# Minibinder replacements against a bacterial six-bladed beta-propeller

The target is a six-bladed beta-propeller from bacteria, possibly one domain of a larger protein.

Target sequence: MGQVFVADFYNHRIQVFTDEGDFLVEFGSQGSAPGEFERPTDMTVDSKGNIYVVDFGNNRIQKFAPFTSQTKNE

Starting binder sequence: SLSIYIIGLNPEGSELRENADDPKDAQKILRAAIRAQERSIEDQKRRGEEPSPDALKFLEELEKELERVKKEKGPVNINIRVQ

All structures and binding changes here were predicted by computer, and none was measured experimentally.

## p.Ser3Asn

Ser3, in the binder's first strand, formed a backbone hydrogen bond with target Gln3. Predicted binding was essentially unchanged with asparagine, so the starting design remained the template. Asn3 only grazed target Gln3, suggesting that this bond mattered little.

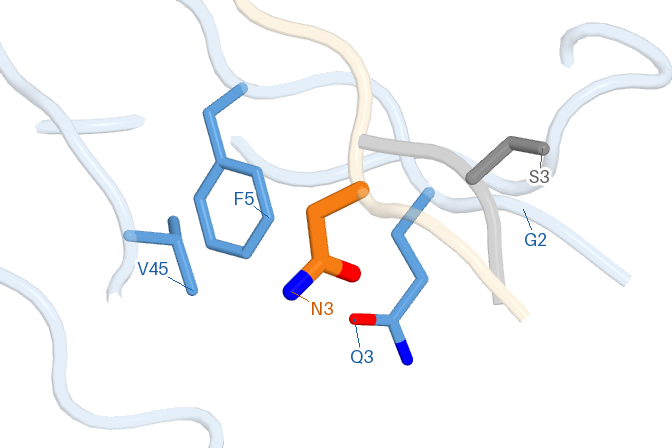
p.Ser3Asn near target Gln3, Phe5 and Val45, with the old side chain gray, the new one orange and target residues blue. Here and below, any dashes link polar atoms that lie close in one sampled model; the discussion ignores those that don't recur across predictions.

## p.Ile4Thr

Ile4, in the same strand, packed against target Phe5 and Val45. The mutant ranked far worse and could not be placed reliably. Threonine is smaller and more polar, so this template may have depended on isoleucine's fuller hydrophobic contact.

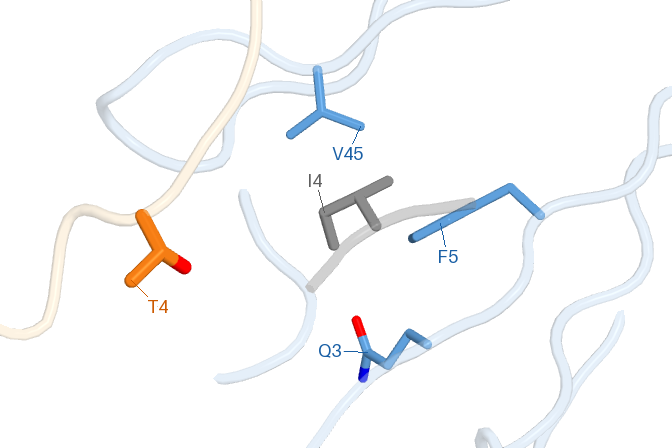
p.Ile4Thr laid onto the template's pose, near target Phe5 and Val45.

## p.Ser3Asn, p.Gly8Lys and p.Leu9Gln

Along the binder's first strand, Ser3 bonded to target Gln3 and Gly8 brushed target Ala7. Leu9 packed against target Val6 and made backbone hydrogen bonds with target Ala7 and Phe9. Predicted binding was greatly reduced. No dependable pose emerged, and this mutant alone could not separate the replacements' effects.

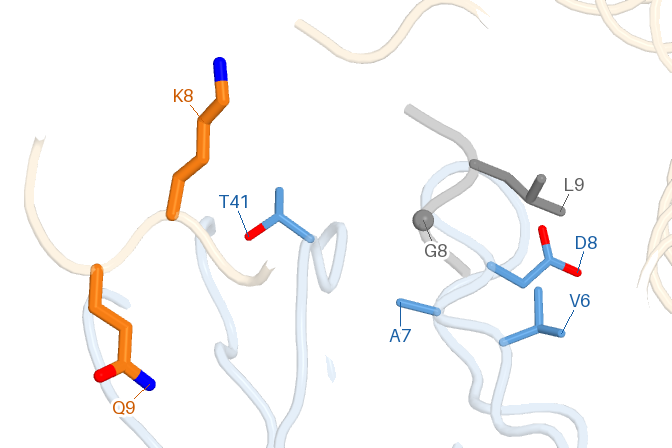
p.Leu9Gln and p.Gly8Lys laid onto the template's pose, near target Val6, Ala7 and Asp8.

## p.Leu9Gln

Here only the binder's Leu9, which lay against target Val6, was replaced. The mutant ranked far worse, with its placement uncertain. A polar amide probably suited that hydrophobic surface poorly, and this replacement could have accounted for the preceding result.

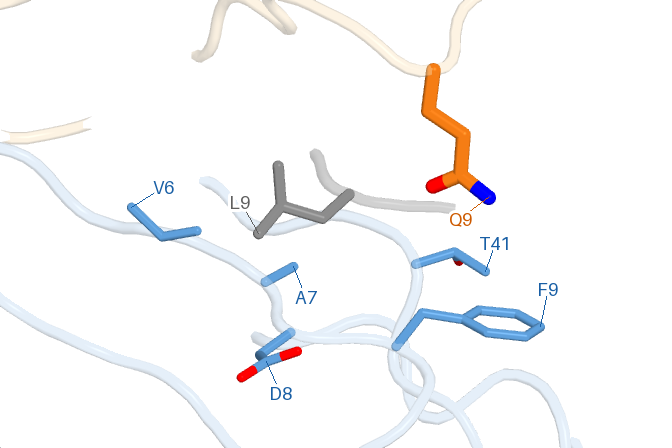
p.Leu9Gln laid onto the template's pose, near target Val6, Ala7 and Phe9.

## p.Ser3Asn, p.Lys28Asn and p.Asp43Glu

Besides Ser3 and its bond to target Gln3, this mutant altered the binder's first helix. There Lys28 touched target Asp19 and Glu20, and Asp43 formed a salt bridge with target Arg13. Predicted binding was reduced, and the pose was unresolved. Losing a positive charge beside acidic residues or lengthening the bridging side chain might have hurt, but neither was tested alone.

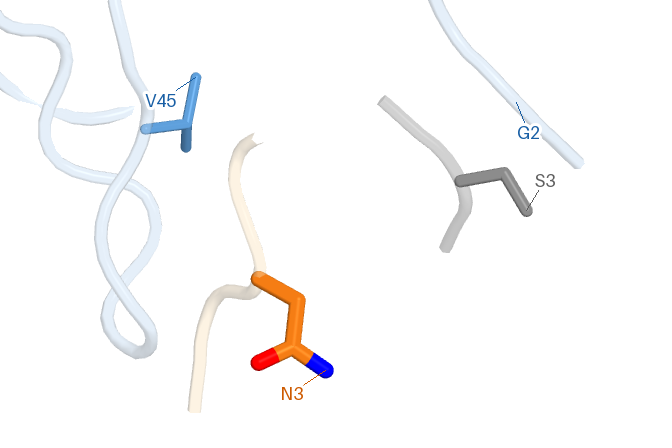
p.Ser3Asn laid onto the template's pose, near target Gly2 and Val45.

## p.Gly8Lys

The binder's Gly8, lacking a side chain, had only slight contact with target Ala7. With lysine, predicted binding improved, and this mutant became the template. Lys8 packed against target Asp42 and formed a salt bridge with it, apparently outweighing the loss of binder Ile6's contact with target Thr44.

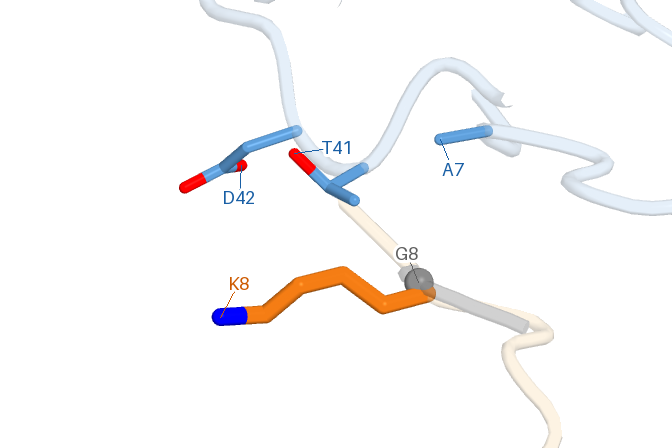
p.Gly8Lys near target Ala7, Thr41 and Asp42.

## p.Ser3Glu, p.Arg35Lys and p.Arg39Tyr

Binder Ser3 bonded to target Gln3, and Arg35, in the first helix, rested on target Phe17. Nearby, binder Arg39 packed against target Gln15, Phe17 and Phe23, hydrogen-bonded to Gln15 and paired with Glu26, despite lying near the target's positive Arg13. This combination ranked far worse and yielded no trustworthy pose. Tyrosine could not supply the salt bridge, one possible cause among the simultaneous changes.

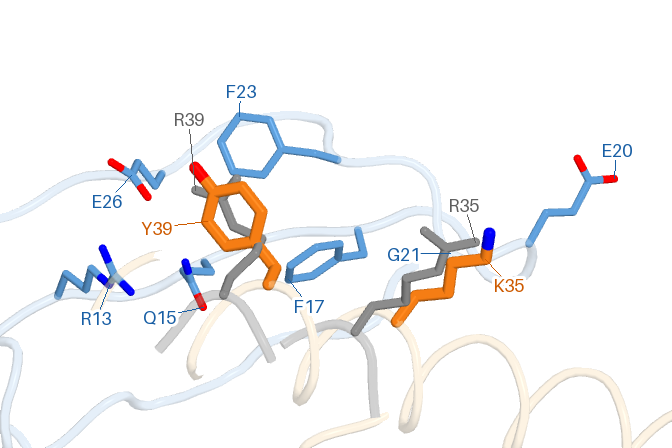
p.Arg39Tyr and p.Arg35Lys near target Gln15, Phe17, Phe23 and Glu26.

## p.Arg39Lys

This replacement exchanged one basic residue for another at binder position 39, the partner of target Gln15 and Glu26. Predicted binding was about the same, and the template stayed. Lys39 kept the salt bridge and the packing against target Gln15 and Phe23, but lost the hydrogen bond and the Phe17 contact. A long, positive side chain seemed sufficient.

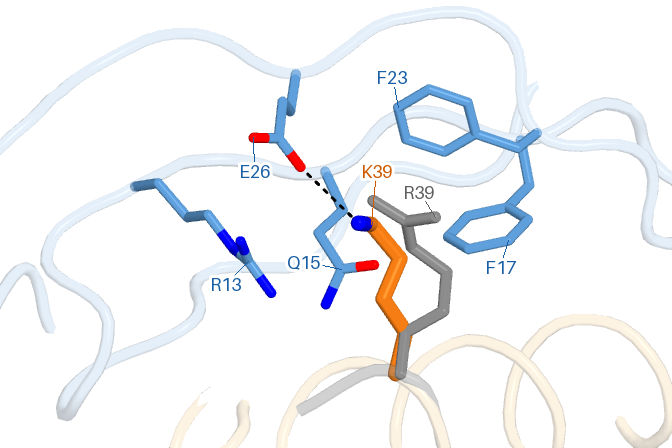
p.Arg39Lys near target Arg13, Gln15, Phe23 and Glu26.

## p.Ser3Asn and p.Glu60Lys

Ser3 paired with the backbone of target Gln3, while Glu60, in the binder's second helix, had no lasting target contact. The mutant ranked better and became the template. Asn3 now made backbone hydrogen bonds with target Met1 as well as Gln3, and Lys60 stayed off the interface. Extended strand pairing may have helped, but p.Ser3Asn had been neutral in the starting design, so neither replacement could be credited alone.

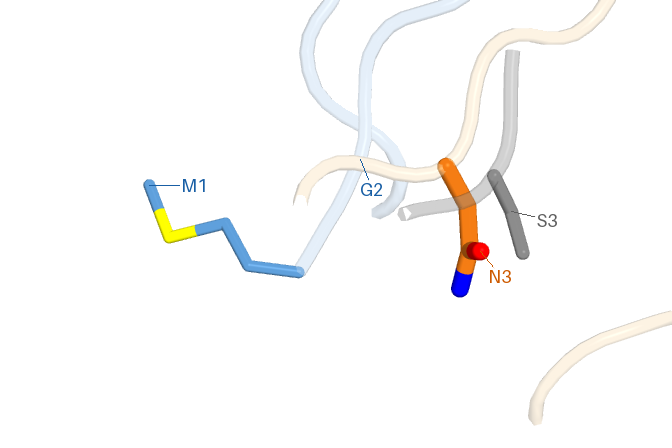
p.Ser3Asn near target Met1 and Gly2.

## p.Ile4Thr, p.Asp25His and p.Arg81Gln

Binder Ile4 lay against target Phe5 and Val45. Neither Asp25, in the first helix, nor Arg81, in the third strand, touched the target steadily. Predicted binding improved, and all three replacements were carried forward.

Thr4 retained isoleucine's partners, and Gln81 remained out of contact. His25 packed against and hydrogen-bonded to target Asp19, which now touched binder Ile29 instead of Lys28. Binder Ile6 also reached target Phe5. Removing a negative charge near target Asp19 plausibly helped, although that change was never isolated. Threonine's very different showing here suggested that position 4 depended on the rest of the binder.

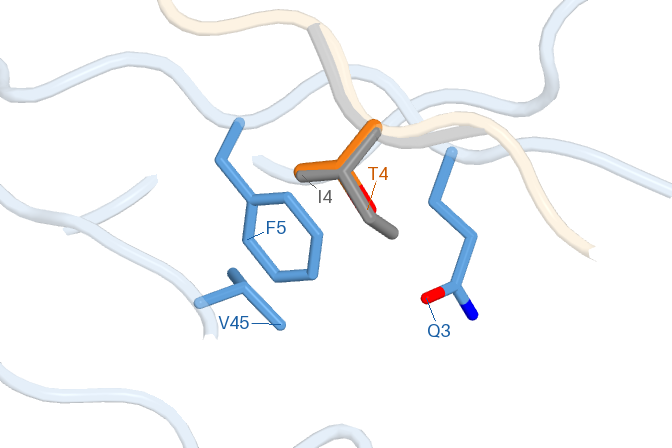
p.Ile4Thr near target Gln3, Phe5 and Val45.

## p.Ser40Thr

Ser40, in the binder's first helix, hydrogen-bonded to target Asp8 and Asn11, with a further backbone bond to Asn11. Threonine sharply reduced predicted binding, so the template was retained. Thr40 bonded only to target Asp8, and binder Ile6, His25 and Lys28 lost packing contacts. The added methyl group probably disturbed a closely fitted polar site.

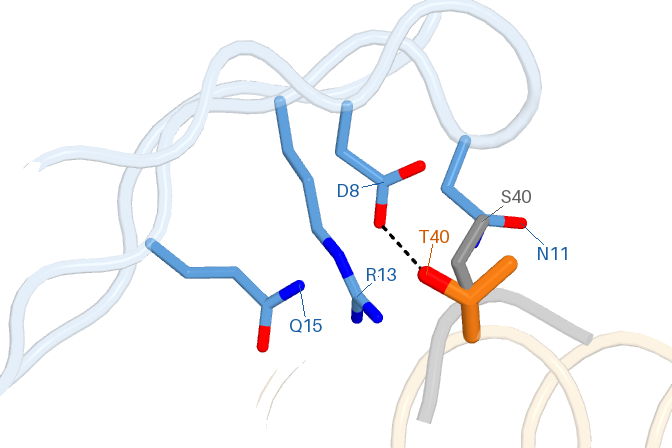
p.Ser40Thr near target Asp8 and Asn11.

## p.Ser40Gly, p.Asp43Phe and p.Arg47Asn

On this face of the binder's helix, Ser40 bonded to target Asp8 and Asn11, and Asp43 paired with target Arg13. Arg47 hydrogen-bonded to target Asn11 and the Tyr10 backbone. The mutant ranked far worse, without a credible pose. Losing a hydroxyl, an acid and arginine's reach together probably dismantled the polar network, though their separate contributions were unknown.

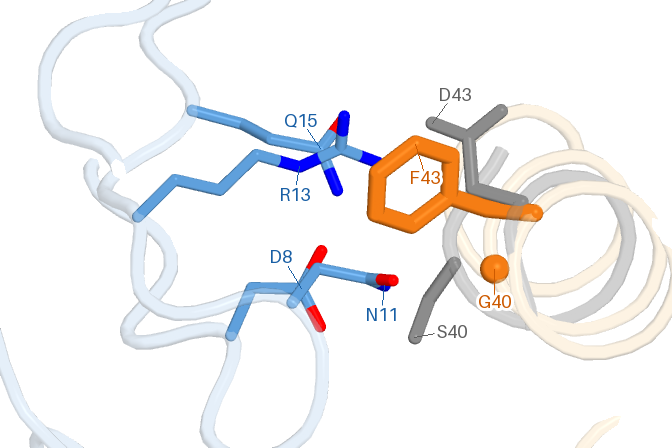
p.Ser40Gly and p.Asp43Phe laid onto the template's pose, near target Asp8, Asn11 and Arg13.

## p.Leu2His

Leu2, in the binder's N-terminal loop, touched target Met1. Histidine left predicted binding roughly unchanged and was not adopted. His2 had no persistent partner, while binder Arg39 gained a backbone hydrogen bond to target Arg13. The terminal contact appeared dispensable.

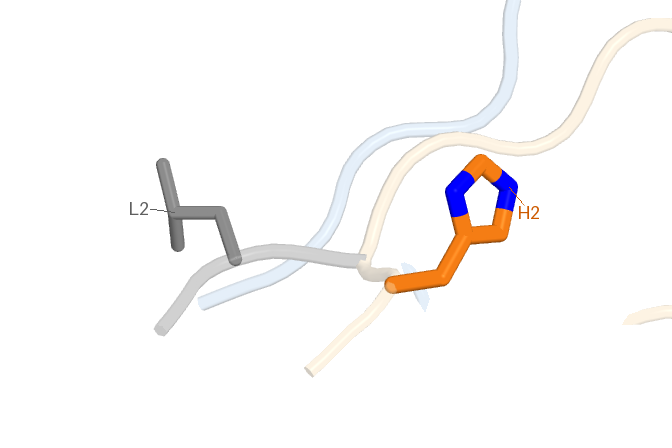
p.Leu2His with the old binder laid onto the new pose, and no target residue near enough to draw.

## p.Leu9Val, p.Pro11Leu and p.Gln44Leu

In this template, binder Leu9 packed against target Val6 and Asp8 and paired with the Ala7 and Phe9 backbone. Pro11, in the following loop, touched target Phe9 and Tyr10, and the helical Gln44 also touched Tyr10. Predicted binding was strongly reduced. Val9 lost the backbone bond to target Phe9, Leu11 touched only Tyr10, and Leu44 scarcely reached the target. Together, the changes seemed to loosen the hold on this aromatic pair.

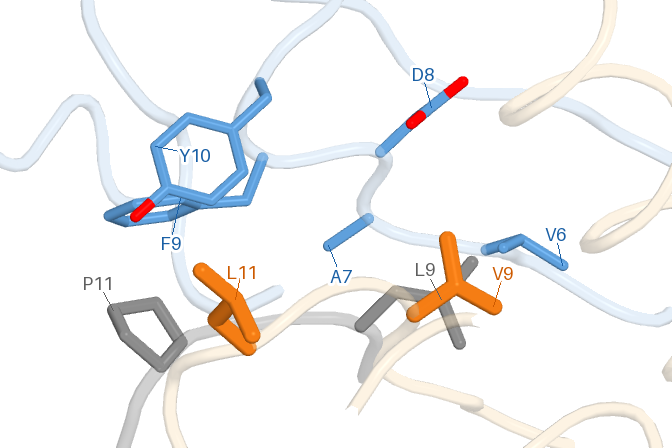
p.Leu9Val and p.Pro11Leu near target Val6, Phe9 and Tyr10.

## p.Ala32Ile

Ala32, in the binder's first helix, sat against target Val4 and Phe17. The isoleucine mutant ranked worse. Ile32 kept both contacts and added target Asp19 and Gly21, so lost contacts did not explain the result. The branched side chain may have crowded the site.

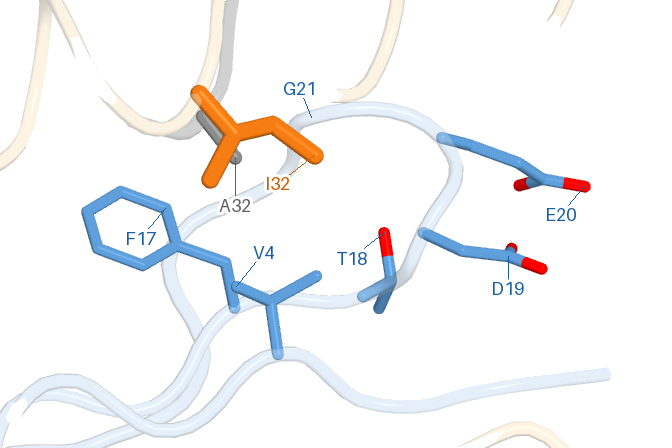
p.Ala32Ile near target Val4, Phe17, Asp19 and Gly21.

## p.Ser40Asn

Binder Ser40, which linked target Asp8 and Asn11, was exchanged for an amide. Predicted binding was greatly reduced. Asn40 bonded to target Asn11 but lost Asp8 and the backbone bond, and binder Lys8 no longer packed against target Asp42. As with threonine, a larger polar residue apparently could not reproduce serine's fit.

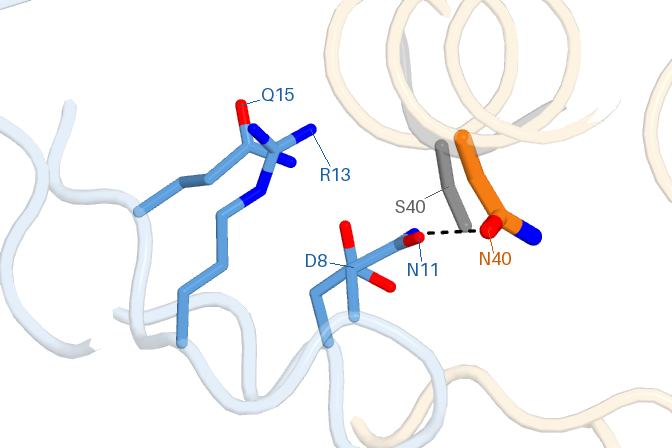
p.Ser40Asn near target Asp8 and Asn11.

## p.Gln27Arg and p.Asp43Ile

In the binder's first helix, Gln27 had no stable partner and Asp43 paired with target Arg13. This mutant ranked worse. Its pose shifted, with Ile43 against target Phe17 and Phe23 and Arg27 still unengaged. Binder Ile7, Leu9 and His25 lost packing contacts. The new contacts probably failed to make up for these and the salt bridge, though neither replacement was isolated.

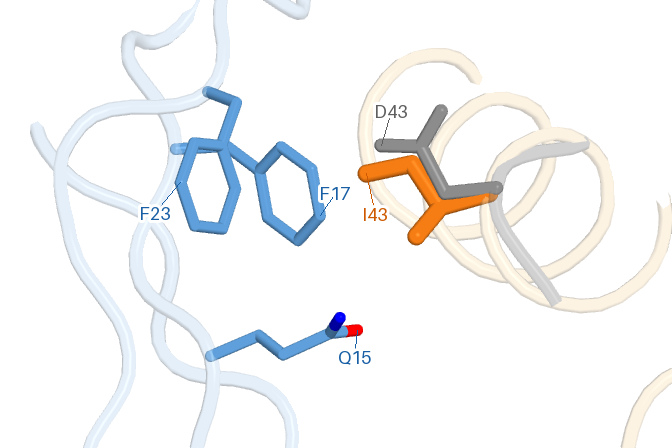
p.Asp43Ile with the old binder laid onto the new pose, near target Gln15, Phe17 and Phe23.

## p.Leu9Met and p.Arg39Asp

Binder Leu9 lay against target Val6 and Asp8, while Arg39 engaged target Gln15, Phe23 and Glu26. The pair markedly reduced predicted binding. Met9 preserved leucine's contacts, whereas Asp39 lost the salt bridge and only skimmed target Arg13 and Gln15. Binder Ala36 also lost its backbone bond to target Gln15. The charge reversal was the likelier cause, but was not tested separately.

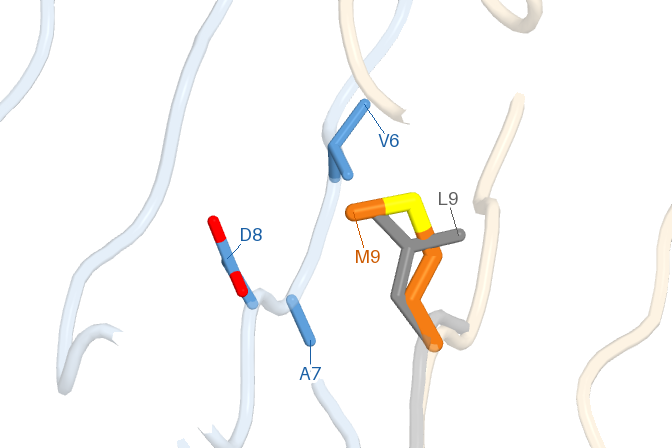
p.Leu9Met near target Val6, Ala7 and Asp8.

## p.Leu2Phe

The binder's Leu2, resting on target Met1, was replaced with an aromatic residue. The mutant ranked about level with the template, which was kept. Like histidine, phenylalanine found no steady partner, again suggesting that this position contributed little.

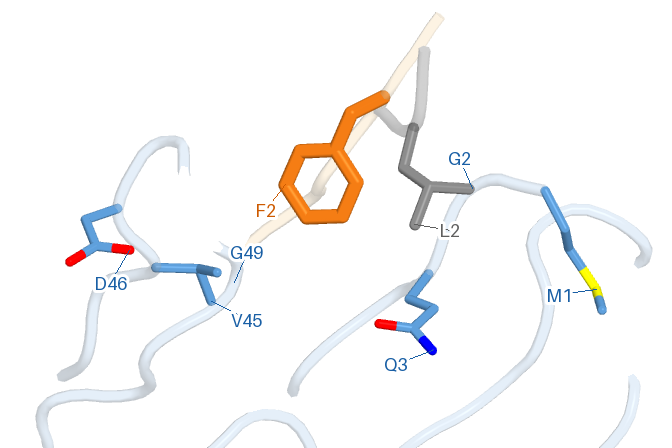
p.Leu2Phe near target Met1, Gly2 and Val45.

## The final design

The best design carried p.Ser3Asn, p.Ile4Thr, p.Gly8Lys, p.Asp25His, p.Glu60Lys and p.Arg81Gln. It ranked far better than the start, and its interface was predicted with confidence.

Final binder sequence: SLNTYIIKLNPEGSELRENADDPKHAQKILRAAIRAQERSIEDQKRRGEEPSPDALKFLKELEKELERVKKEKGPVNINIQVQ

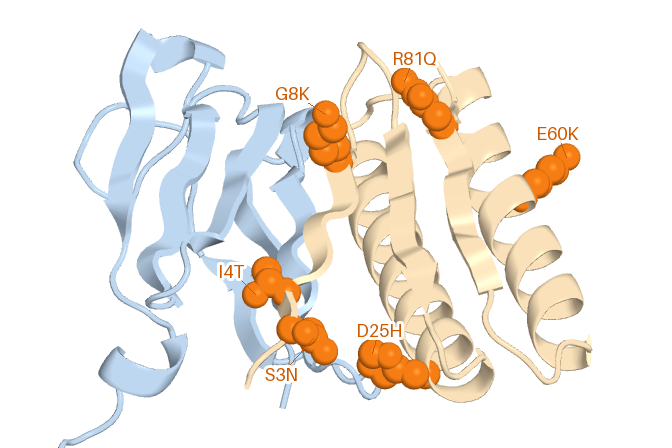
The final complex, with the target pale blue, the binder pale orange and side chains that differ from the start as orange spheres.

## What the predictions favored

The predictions favored a binder strand paired with the backbone of target Gln3, Phe5, Ala7 and Phe9. Along it, binder Tyr5, Ile6, Ile7 and Leu9 supplied hydrophobic packing, with Pro11 against target Phe9 and Tyr10. Lysine at position 8, opposite target Asp42, was the only replacement shown to improve predicted binding by itself.

On the binder's helix, the preferred pattern was a small alanine at 32, arginine or lysine at 39 for target Glu26, and serine at 40 between target Asp8 and Asn11. Asp43 paired with target Arg13 and Arg47 with target Tyr10 and Asn11, although both were only altered in combinations. His25 beside target Asp19 belonged to a favorable combination.

The predictions argued against glutamine at binder position 9, extra bulk at 32 or 40 and, less directly, loss of the charges at 39 and 43. Position 2 was tolerant, while threonine at position 4 was accepted only in the company of other replacements.